User: The target is the middle component of a three-component ABC system from Bacillus.
Target sequence: MSSEKIMSISLNPFFCSKLLHHFISGYNKDAELPLIYLVLPYLLYQPSRNVLASANSRSSIHSLFTDNDKNINIAGIEERYHTYKQLTNQSLIVACNENLINLSGRNIILSRYVNYQKETDTLLKQYYRAAHYLGKIFSNYRTIDIFIKSGVNKI
Starting minibinder: MSFFELFEFIFGSAKRFIELLKDLLEDAGVDSEKVLKENGADKMSDEEIVDLLLDTLVEHLKRNRQ

Reply: All structures and mutation effects here are inferred from computer predictions, not measured.

User: The binder's Arg65, in helix 4, hydrogen-bonds to the target's Cys96 backbone and Asn102, and lies against Asn97 and Asn99. R65H: keep or toss?

Reply: Toss; predicted binding worsens. Histidine bonds to the Cys96 and Asn97 backbones but loses Asn99 and Asn102, probably for lack of reach.

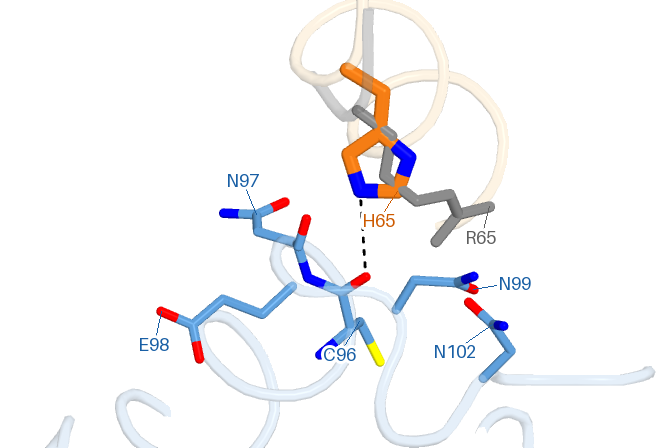
R65H near the target's Cys96, Asn97 and Asn102, with the old side chain gray, the new one orange and target residues blue. Only one of the repeated predictions is pictured each time, with dashes for its possible hydrogen bonds; the text goes by what most predictions agree on, which may be fewer bonds.

User: Leu24, in binder helix 2, packs against the target's Asn89, Leu92 and Ile93. Is binding preserved, improved or reduced following L24Y?

Reply: Sharply reduced, in the prediction. No reliable bound arrangement emerges; tyrosine may be too bulky and polar for this largely greasy spot.

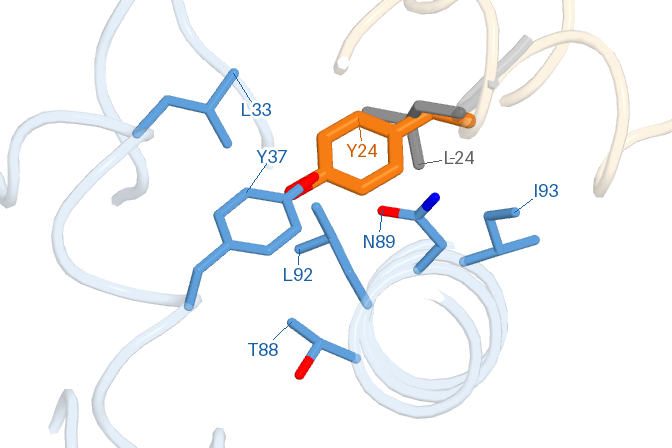
L24Y laid onto the parent's pose, near the target's Asn89, Leu92 and Ile93.

User: Leu54, in binder helix 4, rests on the target's Arg106. Would L54T disrupt binding?

Reply: Yes, severe disruption is predicted, and the binder's placement becomes uncertain. Threonine is small, polar and branched near the backbone, so it may cover arginine's hydrocarbon stem poorly.

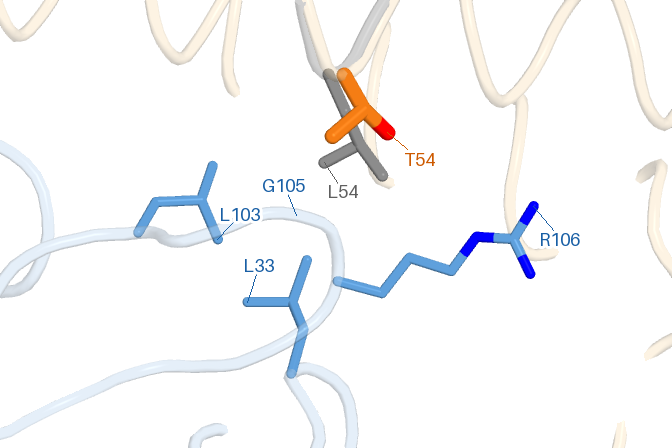
L54T overlaid on the parent's pose, beside the target's Leu103 and Arg106.

User: Phe4, in binder helix 1, only grazes the target's Arg106. Your verdict on F4M: tighter, looser or the same?

Reply: Tighter, as modelled, so F4M joins the parent sequence. Methionine makes no lasting target contact, but the binder's Ile10 gains a backbone hydrogen bond with the target's Lys154. Perhaps the helix settles better without the ring.

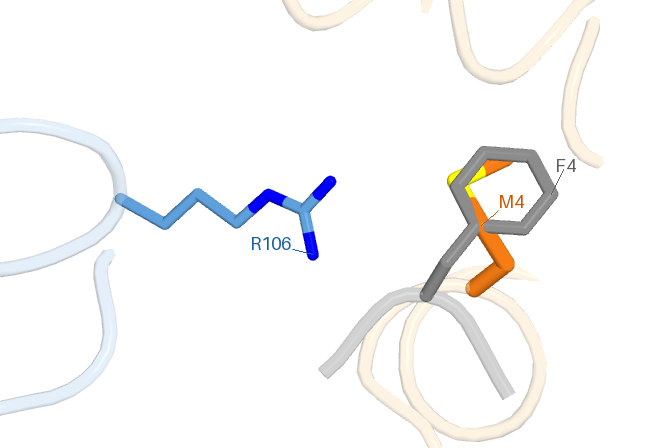
F4M and the target's Arg106.

User: Phe11, also in helix 1, sits against the target's Pro34 and Ile155. How does F11T compare with the parent sequence in affinity?

Reply: Its predicted affinity falls far short. Threonine merely brushes the target's Tyr81, and binder residues 9 and 10 lose their backbone bonds to the target's Lys154. The large ring probably anchors this stretch.

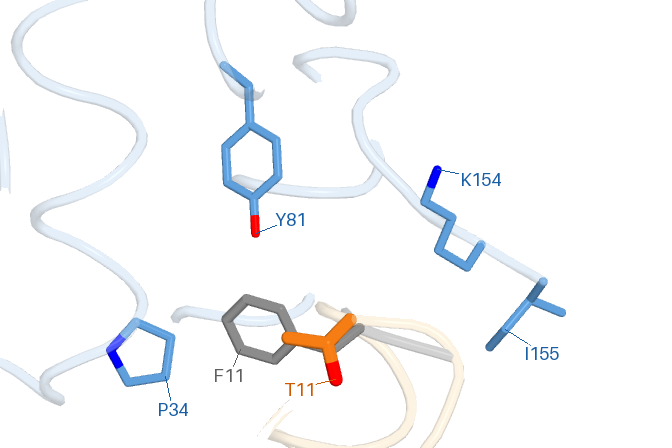
F11T among the target's Pro34, Tyr81, Lys154 and Ile155.

User: Lys22, in binder helix 2, has no stable target contact. Would K22Q hurt the binder's grip?

Reply: No, binding is expected to hold steady. Glutamine also stays clear of the target, which likely explains the tolerance. The parent sequence retains lysine.

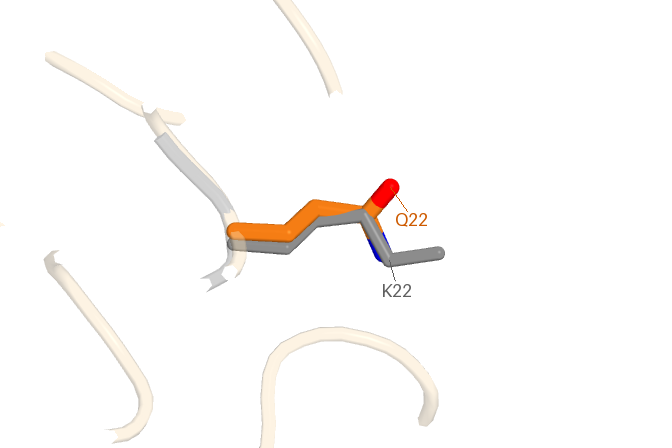
K22Q, with no target residue close enough to draw.

User: Back to the binder's Arg65, which bonds to the target's Cys96 and Asn102 and touches Asn99. R65T: keep or toss?

Reply: Toss; computed binding worsens greatly. Threonine hardly reaches Cys96 and Asn97. It is shorter than histidine and fares worse, suggesting that length matters here.

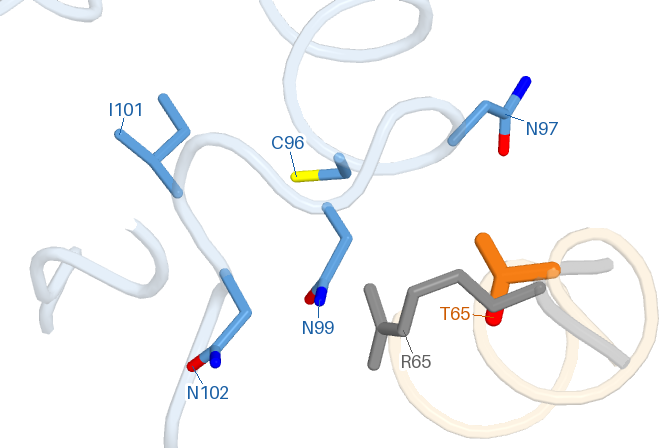
R65T near the target's Cys96, Asn97, Asn99 and Asn102.

User: Ile10, in binder helix 1, contacts the target's Pro34, Phe147 and Ile155, with backbone bonds to Lys154 and Ile155. Does I10T preserve, improve or reduce binding?

Reply: It greatly reduces predicted binding. Only the Phe147 contact survives, and the binder's Phe9 also loses its backbone bond to Lys154. Hydrophobic packing likely holds the two backbones in register.

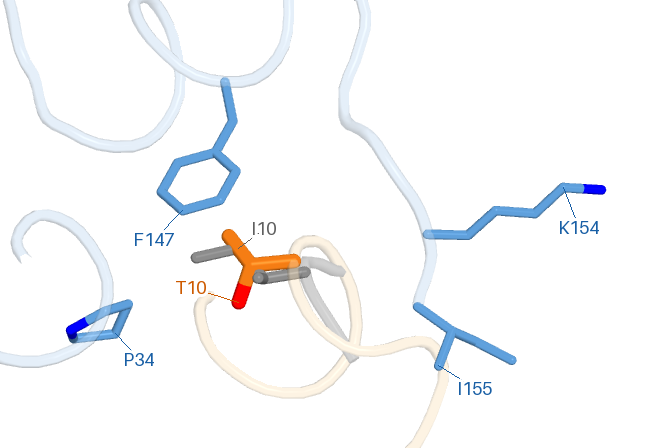
I10T among the target's Pro34, Phe147, Lys154 and Ile155.

User: Asp27, in binder helix 2, now only skims the target's Gln86, Asn89 and Ile93. Would D27Y disrupt binding?

Reply: Yes, heavily, according to the model. Tyrosine packs against the target's Asn89, Gln90 and Ile93, and the binder's Asp23 gains a hydrogen bond to Gln86, but its Ile10 loses the target's Ile155. Accommodating the ring may shift the binder, though the contacts leave the size of the drop unexplained.

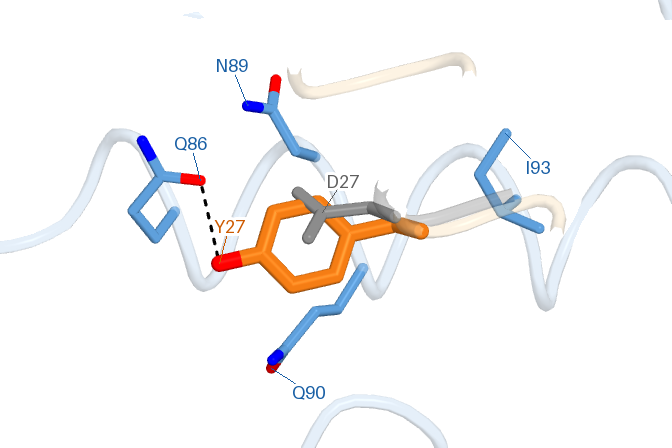
D27Y beside the target's Gln86, Asn89, Gln90 and Ile93.

User: Glu47, in binder helix 4, forms a salt bridge with the target's Arg106. Is E47F tighter, looser or the same?

Reply: Much looser, by prediction. Phenylalanine finds no consistent target contact, and the binder's Phe9 loses its backbone bond to the target's Lys154. Removing a negative charge beside arginine is the likely cost.

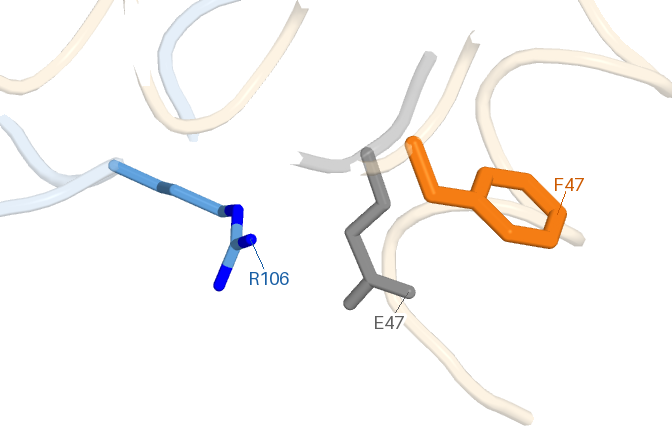
E47F and the target's Arg106.

User: Leu20, in binder helix 2, leans on the target's Tyr37 and Lys85. How does L20I's affinity compare with the parent's?

Reply: It is predicted to fall well below it. Isoleucine keeps Tyr37 but loses Lys85, while binder helix 1 loses packing against the target's Asn153 and Ile155. The two residues are isomers, so shape probably decides it.

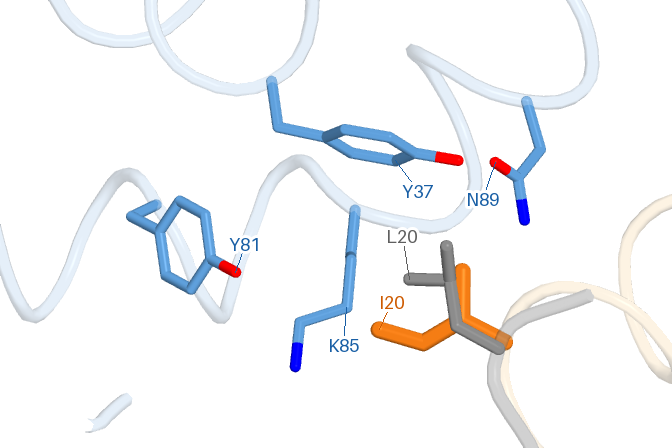
L20I near the target's Tyr37 and Lys85.

User: Arg16, in binder helix 2, makes glancing contact with the target's Lys154. Would R16L hurt the grip?

Reply: Yes, modelled binding weakens. Leucine loses that contact, the binder's Phe9 and Ile10 lose their backbone bonds to Lys154, and Phe9 leaves the target's Asn153. Arginine may support this pairing indirectly.

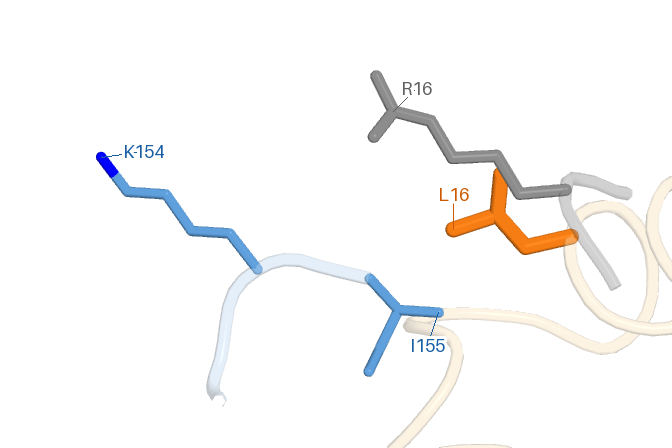
R16L near the target's Lys154 and Ile155.

User: The binder's Asp27 still just brushes the target's Gln86, Asn89 and Ile93. D27Q: keep or toss?

Reply: Keep; predicted binding improves, and D27Q enters the parent sequence. Glutamine hydrogen-bonds to Gln86, its backbone included, and to Asn89. Longer than aspartate and slimmer than tyrosine, it can both donate and accept hydrogen bonds, which seems to suit these amides.

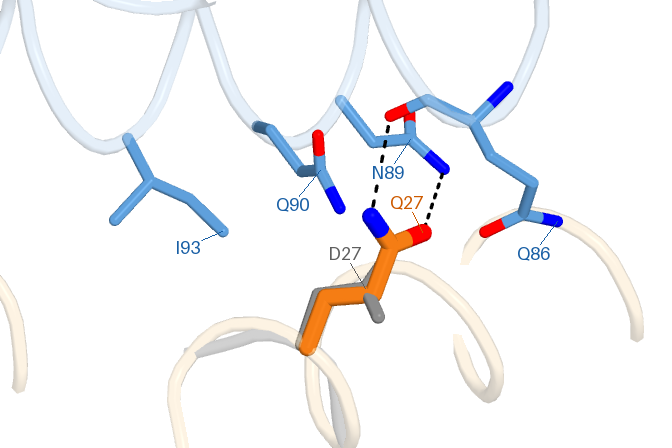
D27Q alongside the target's Gln86, Asn89, Gln90 and Ile93.

User: Phe9, in binder helix 1, packs against the target's Ile144, Ile148 and Asn153, and its backbone bonds to Lys154. Is binding preserved, improved or reduced with F9R?

Reply: Strongly reduced, the model suggests. Arginine retains only Ile144, and the binder's Ile10 also loses its bond to Lys154. A charged side chain likely fits this hydrophobic patch badly.

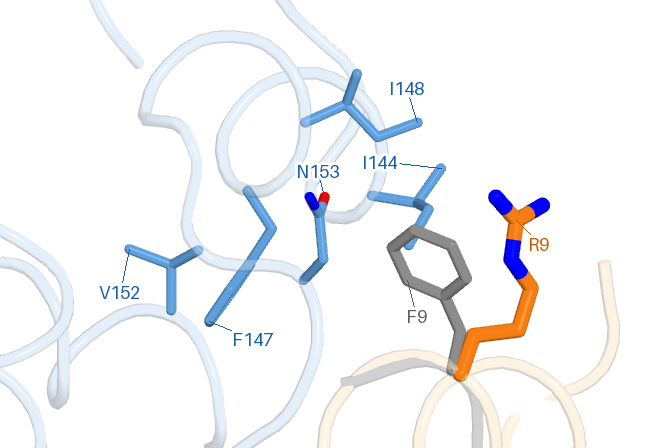
F9R near the target's Ile144, Ile148 and Asn153.

User: Leu25, in binder helix 2, makes no lasting contact with the target. Would L25A disrupt binding?

Reply: No, predicted binding looks undisturbed, probably because neither residue engages the target. The binder's Phe11 picks up the target's Tyr81, and its Arg16 bonds to the target's Ile155 backbone, without clear benefit. Leucine stays.

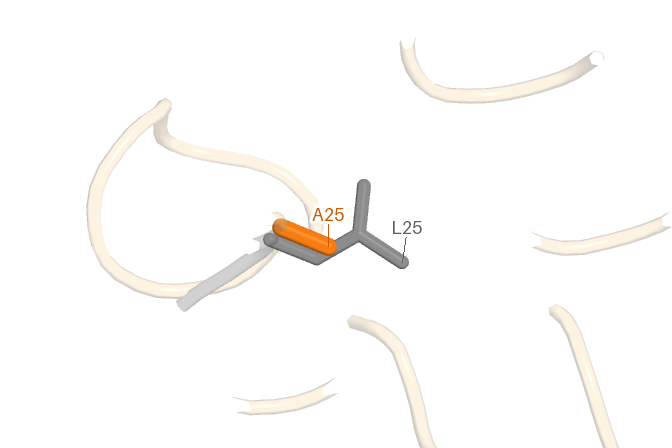
L25A, with no target residue near enough to show.

User: Returning to the binder's Leu54, which rests on the target's Arg106, what is your verdict on L54I?

Reply: Looser, as computed. Isoleucine touches the target's Gly105 and Arg106, but the binder's Gln27 loses its bonds to the target's Asn89 and Gln86 backbone. Like threonine, isoleucine branches near the backbone, which may distort the fit; being hydrophobic perhaps limits the damage.

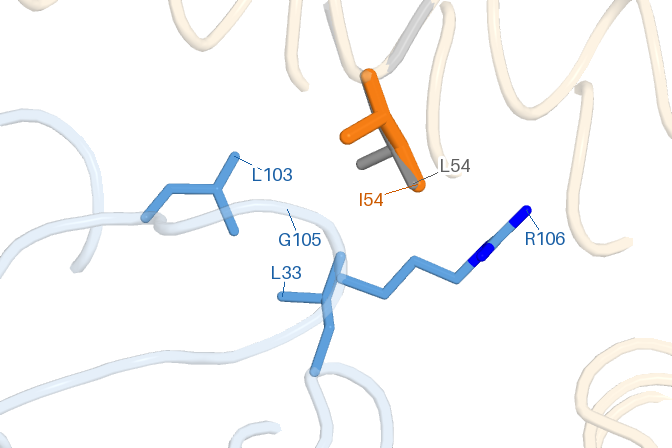
L54I beside the target's Gly105 and Arg106.

User: Phe7, in binder helix 1, lies against the target's Pro34. How does F7Y compare with the parent sequence?

Reply: It outperforms the parent in predicted affinity, so F7Y is kept. Tyrosine preserves the ring's packing against Pro34. No new contact appears to explain the gain.

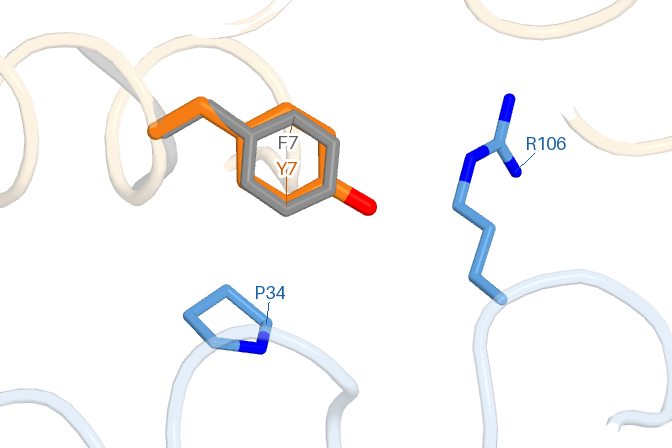
F7Y with the target's Pro34 and Arg106.

User: Which design comes out best, and what does this target want from a binder?

Reply: The best carries F4M, D27Q and F7Y. It is predicted to bind far better than the starting design, with a confidently modelled interface.

Final sequence: MSFMELYEFIFGSAKRFIELLKDLLEQAGVDSEKVLKENGADKMSDEEIVDLLLDTLVEHLKRNRQ

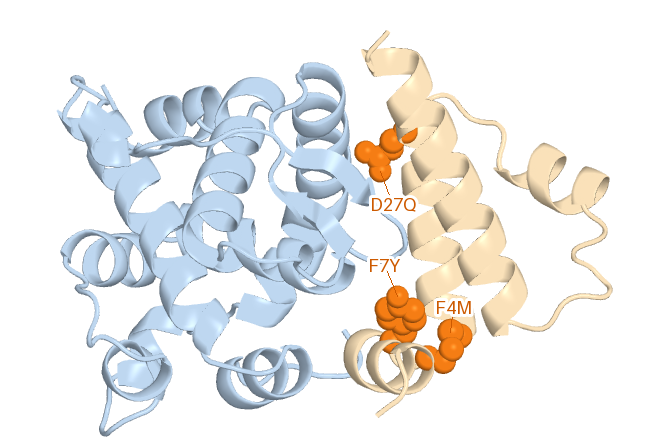
The final complex, with the target pale blue, the binder pale orange and side chains that differ from the start as orange spheres.

In binder helix 1, the predictions favor large hydrophobic residues at 9, 10 and 11. These cover the target's Pro34, Ile144, Phe147, Ile148 and Ile155 and appear to support backbone pairing with Lys154, perhaps helped by the binder's Arg16. Tyrosine is preferred over phenylalanine at 7, and methionine over phenylalanine at 4.

In helix 2, they favor leucine at 20 against the target's Tyr37, leucine at 24 against Leu92 and Ile93, and glutamine at 27 for Gln86 and Asn89. Positions 22 and 25 tolerate the changes tried.

In helix 4, they favor leucine at 54 and glutamate at 47 near the target's Arg106, although the salt bridge in the final model comes from the binder's untested Asp51. Position 65 does best with arginine, long enough to reach the target's Asn102.

They argue against polar residues at 9 to 11, tyrosine at 24 or 27, branching near the backbone at 20 or 54, hydrophobic replacements at 16 or 47, and shorter side chains at 65.